Design review of a minibinder against a terminase small subunit

The starting design was a 72-residue minibinder that laid two helices against a mostly helical surface of its target, the terminase small subunit from Gammaproteobacteria.

Target sequence: MTEETTLESAPTADPTTTLQADVAAYETIFGELARAMDPAALLKVLTYTLRNAKRIASENQSYDSLEHRRLVARIEALMARAEPEARKQAMTQRNAANHDRKVRAKHQADSKRQREGR

Starting design: SSALRYRYLALRNIIRPFRGYIRAKLGLPPADDDDDDDDEFDVEVDEDSAELIAILRKMRRQARRLKRRLAA

Backbone model:
């Protein structure tokens, strides 16, 4: 008949099937998050989320569960993709901040010279 | 079940820092309470912020769905 050998997760229309749809929507949300956030912010959120996922797994004695392993693997994959971009962004932001500080310092110095150079 | 409880708790713990990111992006003060208000971001925003808010609302809907299933 139909060959859906991956059906250990209960593909039929019952409460388990609804749970599978909820899990799929959950993982889609991670993909949307990873596309929509800048890399530095994404890395911070994922780091926090990973730490909490491990704490929750410990509290629920589910450290070896498939759900925990899949979540950790997903988070770590997204972090690995985001990490080099977050470092590049941090360097760019530092360079921009240094430039702005130099511009503000020059502007303040020019204003001070006008007042003092009467 | 413990699997369902794990998914709910994990999702709730994503929502909190993501909500904080959106609030910081919009220049809003930090919020300490767990506010599930559909009108939280009922302000004029740019397209990028609107996308983030839409994602947050999806997360909140999913979390409410999981919580209802845990109560059943």
């Amino acid at each position: 008949m139909t060959e859906e050998t991956t059906l250990e997760s209960a593909p039929t229309a019952d409460p388990t099937t609804t749970l599978q749809a909820d899990v799929a929507a959950y993982e889609t949300i991670f993909g949307e998050l990873a596309r929509a956030m800048d890399p530095a912010a994404l890395l911070k959120v994922l780091t926090y989320t990973l730490r909490n996922a491990k704490r929750i797994a410990s509290e629920n004695q589910s450290y070896d569960s498939l759900e925990h392993r899949r979540l950790v693997a997903r988070i770590e994959a997204l972090m690995a993709r985001a990490e080099p971009e977050a470092r590049k962004q941090a360097m760019t932001q530092r360079n921009a901040a240094n430039h702005d500080r130099k511009v503000r310092a020059k502007h303040q110095a020019d204003s001070k010279r006008q007042r003092e150079g009467r | 079940s413990s699997a369902l409880r794990y998914r709910y708790l994990a999702l709730r713990n994503i929502i909190r820092p993501f909500r904080g990111y959106i609030r910081a992006k919009l220049g809003l003060p930090p919020a300490d309470d767990d506010d599930d208000d559909d009108d939280e971001f009922d302000v004029e925003v740019d397209e990028d912020s609107a996308e983030l808010i839409a994602i947050l609302r999806k997360m909140r809907r999913q979390a409410r769905r999981l919580k209802r299933r845990l109560a059943a």

All structures and outcomes described here were computed, and none was measured experimentally.

On the binder's first helix, Tyr6 sat among target Ile56, Ala57, Glu67, His68 and Leu71, while binder Ile14, Pro17, Phe18 and Tyr21 covered a largely nonpolar stretch beyond. The second helix ran from target Ala36 past Ile29 to Thr18, forming salt bridges with Glu32 and Asp22. Each variant was compared with the reference, meaning the best design up to that point.

With L9G, predicted affinity for the target decreased. Leu9, on the binder's first helix, had rested against target Ile56, which glycine hardly reached, and binder Arg5 lost its hydrogen bond to target Asn60. The loss of nonpolar cover probably mattered, and glycine may also have loosened the helix.

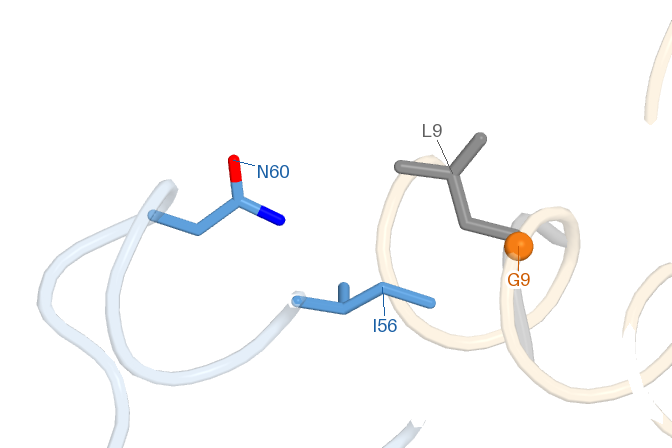
L9G is shown near target Ile56 and Asn60, with the old side chain in gray, the new one in orange and target residues in blue. The close-ups each come from a single predicted structure, whose polar contacts are dashed; some don't hold up in repeat predictions, and the text doesn't count them.

The computed outcome of K58R was a loss of binding. Lys58, on the binder's second helix, had lain against target Ile29 and Glu32 and formed a salt bridge with the latter. Arginine kept the bridge but gave up the packing, suggesting that charge alone was not enough here.

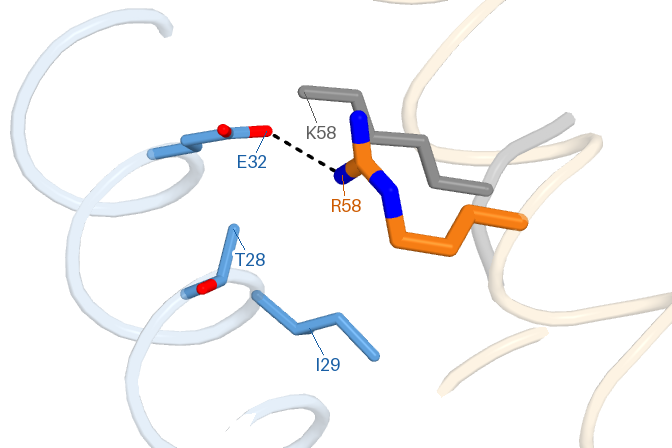
K58R is shown with target Thr28, Ile29 and Glu32.

The L66H mutant looked like a large step backward in the predictions. Leu66, late in the binder's second helix, had only grazed target Asp22, and the variant could not be placed reliably on the target. So slight a contact did not explain the result.

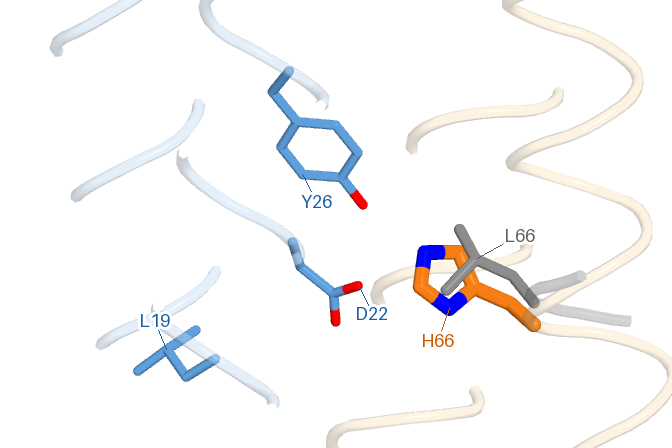
L66H is shown with target Leu19, Asp22 and Tyr26.

Applied to this binder, Y6A was predicted to be highly detrimental to binding. The tyrosine had filled the pocket around target Ile56 and Leu71 and hydrogen-bonded to His68. With alanine, no dependable bound arrangement emerged, as might be expected if the ring served as an anchor.

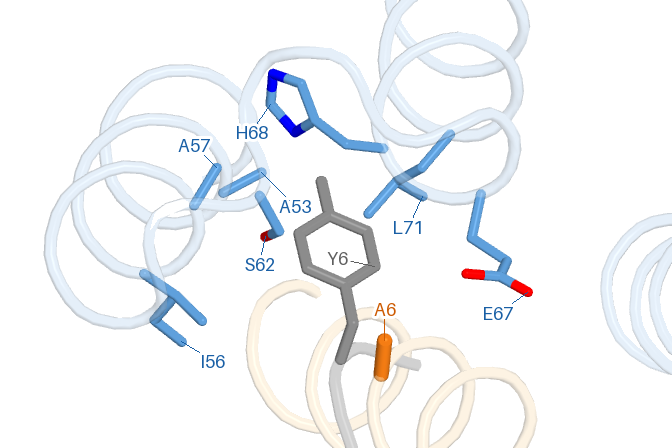
Y6A is shown with target Ile56, Ala57, Glu67, His68 and Leu71.

In the case of I55Q, affinity was expected to fall. Both side chains lay against target Glu32 from the second helix, and binder Asn13 even gained a hydrogen bond to the backbone of target Thr49. The contacts left the decline unexplained, although glutamine may have been too polar for this spot.

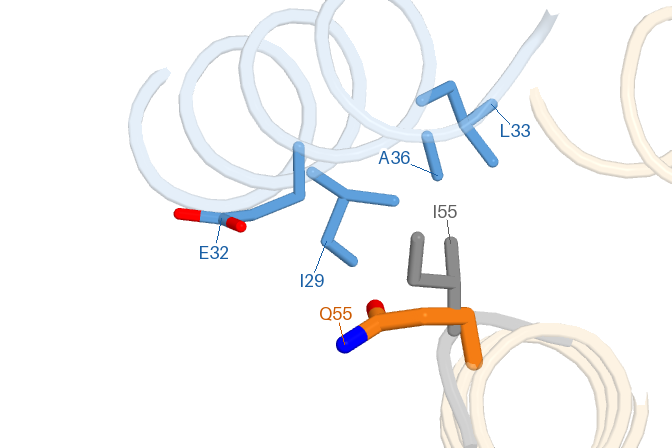
I55Q is shown with target Ile29, Glu32, Leu33 and Ala36.

The modelled result of K58A was weaker binding. Alanine lost both the salt bridge and the packing with target Glu32 and only brushed Ile29. Like arginine, it may have covered too little of this target helix.

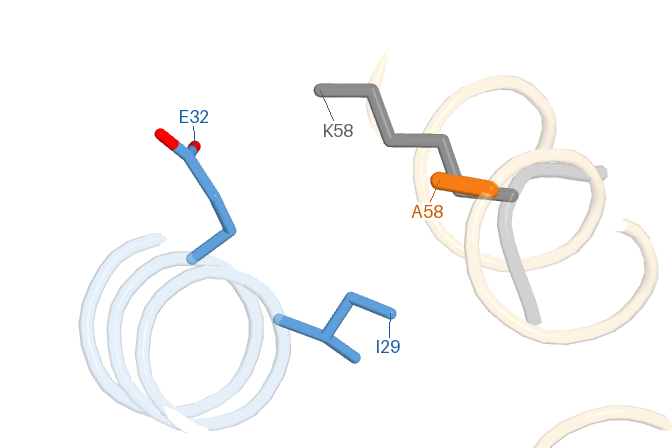
K58A is shown with target Ile29 and Glu32.

The A10V mutant looked like a large improvement in predicted binding and became the reference. Ala10, on the binder's first helix, had only skimmed target Tyr26, Ile56 and Leu71, whereas valine settled against Ala53 and Leu71, probably filling a nonpolar hollow. Elsewhere, binder Arg7 came to rest on target Tyr26, and hydrogen bonds formed from binder Tyr21 to the backbone of target Asp38 and from binder Lys58 to target Thr28.

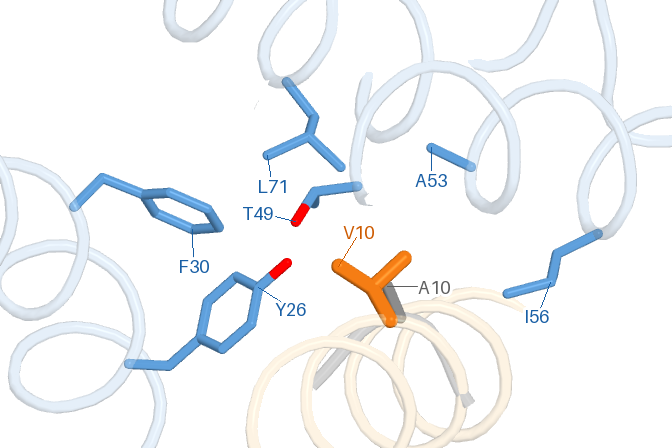
A10V is shown with target Tyr26, Ala53, Ile56 and Leu71.

Applied to the new reference, N13H was predicted to harm binding. On the first helix, histidine kept the asparagine's contact with target Asn52 and added a hydrogen bond to it, but binder Arg7 lost its packing against target Val23 and Glu67. The bulkier ring may have nudged the helix, costing more than the new bond returned.

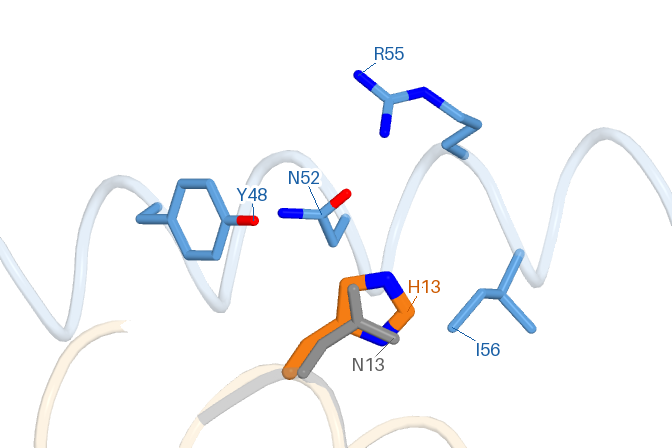
N13H is shown with target Tyr48, Asn52, Arg55 and Ile56.

With V10L, predicted affinity dropped sharply. Leucine still met target Ala53 and Leu71 and also reached Thr49, while binder Arg7 gained interactions with target Asp22 and Tyr26. On the second helix, however, binder Glu51, Lys58 and Arg65 lost their polar links to target Arg35, Thr28 and Asp22, respectively. The hollow probably had room for more than alanine but could not take leucine without shifting the binder.

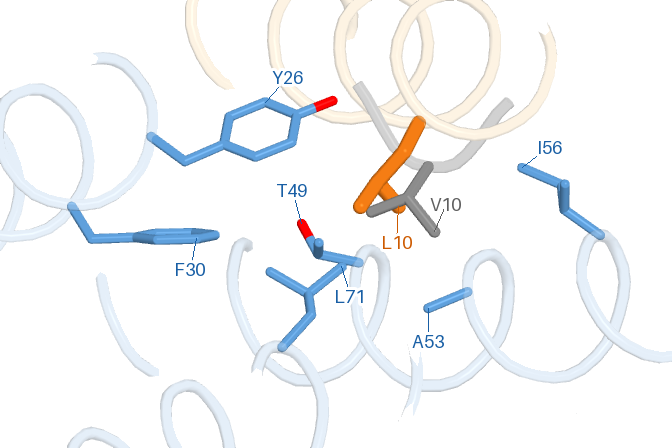
V10L is shown with target Tyr26, Thr49, Ala53 and Leu71.

The computed outcome of Y6Q was a large loss of binding. Glutamine retained contact only with target Glu67 and made no hydrogen bond to His68. Binder Arg7 also lost packing against target Val23 and Glu67, and binder Lys58 lost its bond to target Thr28. A flexible polar chain seemed a poor substitute for the broad ring.

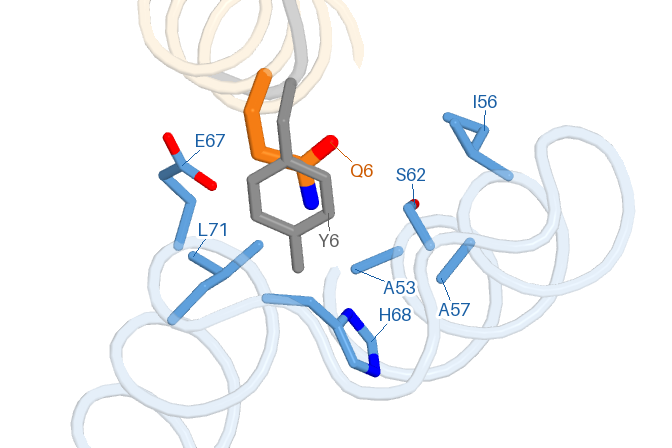
Y6Q is shown with target Ile56, Ala57, Glu67, His68 and Leu71.

The R16K mutant looked like a wash in the predictions and was not kept. Arg16, on the binder's first helix, had made no lasting contact with the target in the reference, and lysine merely grazed target Tyr48. Exchanging one positive side chain for another at the edge of the interface apparently mattered little.

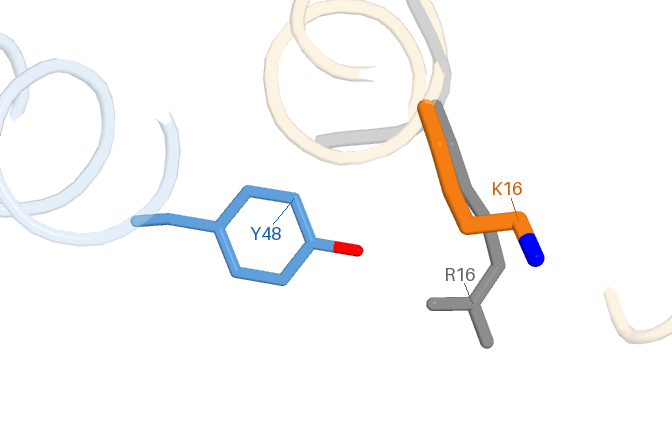
R16K is shown with target Tyr48.

Applied to the same reference, R65N was predicted to be neutral for binding and was not carried forward. Asparagine gave up the second-helix salt bridge to target Asp22, and the contacts of binder Arg7 with target Val23 and binder Lys58 with target Thr28 also lapsed. The bridge appeared dispensable, perhaps because binder Arg69 could pair with the same aspartate.

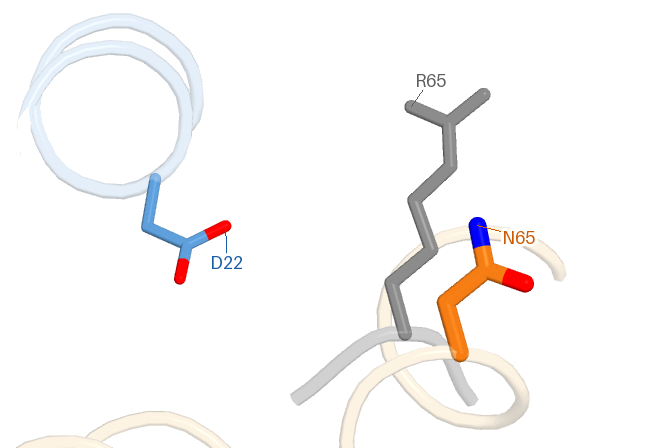
R65N is shown with target Asp22.

In the case of Y6L, affinity was expected to fall steeply. Of the tyrosine's partners, leucine reached only target His68, without the hydrogen bond. Binder Arg7, Tyr21 and Lys58 also lost their contacts with target Val23, Asp38 and Thr28, respectively. Being nonpolar was apparently not sufficient in a pocket that seemed to call for the reach and flat face of a ring.

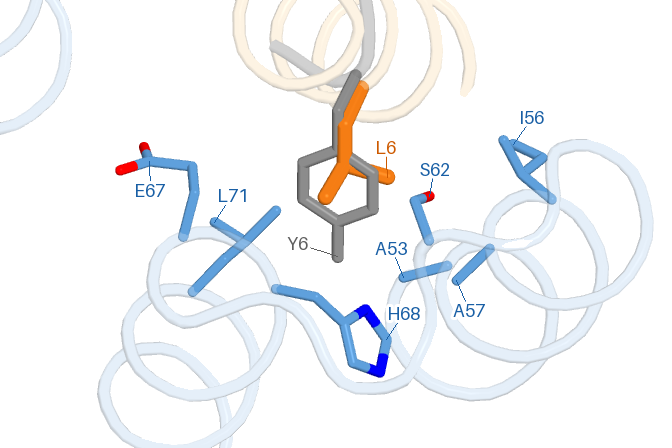
Y6L is shown with target Ile56, Ala57, Glu67, His68 and Leu71.

The modelled outcome of K58F was a gain in binding, and this variant, which retained Val10, became the reference. Phenylalanine gave up the lysine's salt bridge and packing with target Glu32 and its hydrogen bond to Thr28, and instead lay against Thr28 and Ile29. Binder Arg7 left target Val23, gaining packing and a salt bridge with target Asp22 and a hydrogen bond from its own backbone to target Tyr26. Binder Arg65 lost its bridge to that aspartate, and binder Tyr21 its bond to the backbone of target Asp38. Together with the arginine and alanine results, this suggested that nonpolar cover mattered more than charge at position 58.

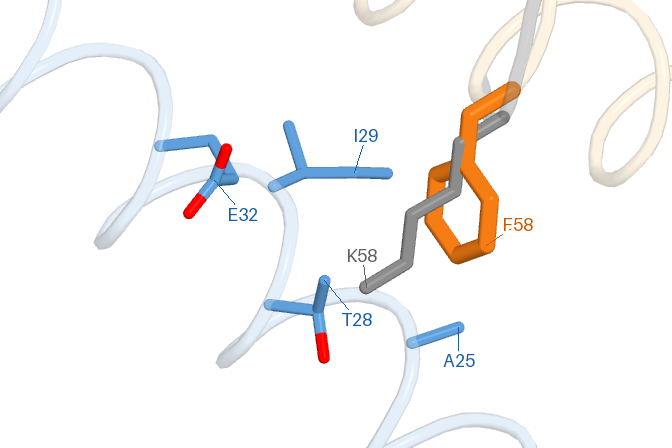
K58F is shown with target Ala25, Thr28, Ile29 and Glu32.

The Y6F mutant looked like a step backward in predicted binding. The ring stayed against target Ile56, Ala57, His68 and Leu71 and picked up Ala53, but it lost contact with Glu67 and the hydrogen bond to His68. The setback was milder than those from alanine, glutamine or leucine, implying that the ring did much of the work and the hydroxyl added to it.

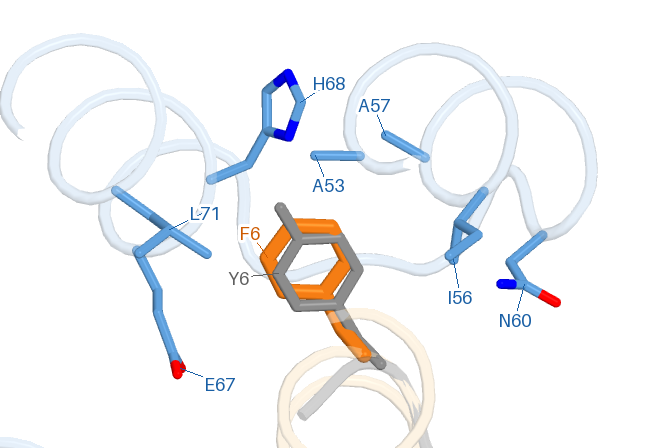
Y6F is shown with target Ala53, Ile56, Ala57, Glu67, His68 and Leu71.

Applied to this binder, L11I was predicted to be detrimental to binding. Leu11, on the first helix, had formed a hydrogen bond through its backbone to target Tyr26. Isoleucine traded this for packing against target Tyr26 and Ile29. Binder Arg7 lost its own backbone bond to that tyrosine, binder Ile14 lost its packing on it, and binder Val10 came away from target Ala53. Branching close to the backbone may have disturbed the fit of these neighbours.

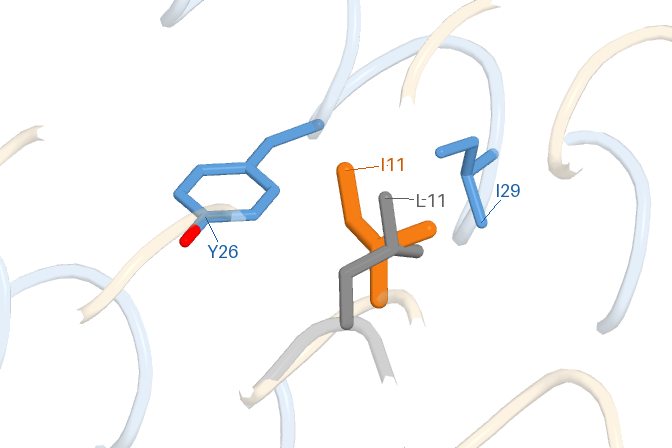
L11I is shown with target Tyr26 and Ile29.

With R5K, predicted affinity stayed about the same, and the reference was kept. Both side chains, near the start of the binder's first helix, only skimmed target Asn60. The mutation preserved the charge and probably had little contact to gain or lose.

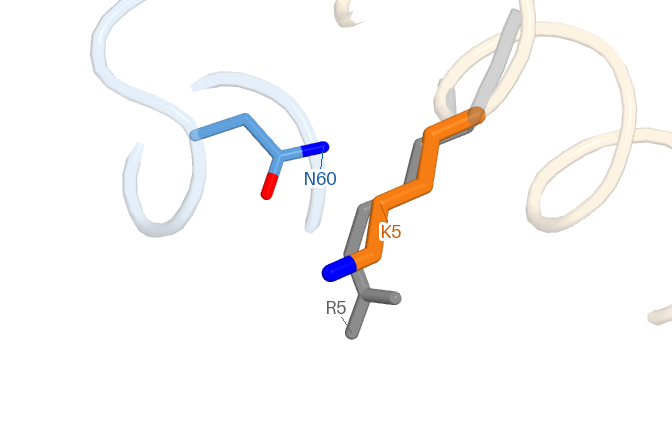
R5K is shown with target Asn60.

The best design overall carried A10V and K58F. It was predicted to bind far better than the starting design, and its interface was modelled with confidence.

Final design: SSALRYRYLVLRNIIRPFRGYIRAKLGLPPADDDDDDDDEFDVEVDEDSAELIAILRFMRRQARRLKRRLAA

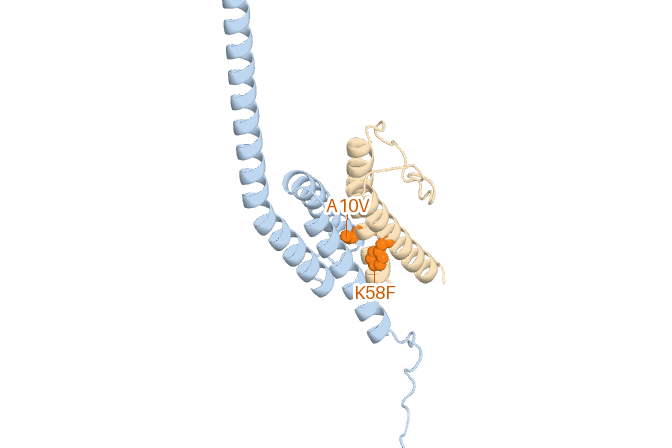
The final complex is shown with the target in pale blue, the binder in pale orange and the side chains from A10V and K58F as orange spheres.

For this target, the predictions favored a first helix anchored by tyrosine at position 6, with its ring among target Ile56, Ala57 and Leu71 and a hydrogen bond to His68. Position 10 was best served by valine, with alanine apparently too small and leucine too large. Leucine was preferred over glycine at 9 and isoleucine at 11, and asparagine over histidine at 13. On the second helix, the predictions favored nonpolar side chains: phenylalanine at 58 against target Thr28 and Ile29, isoleucine at 55 and leucine at 66. Binder Arg7, Ile14, Pro17, Phe18, Tyr21 and Arg69 also formed part of the interface but were never varied, while positions 5, 16 and 65 each tolerated the one mutation tried. The predictions argued most strongly against removing the ring at 6, overfilling the hollow at 10 and placing histidine at 66.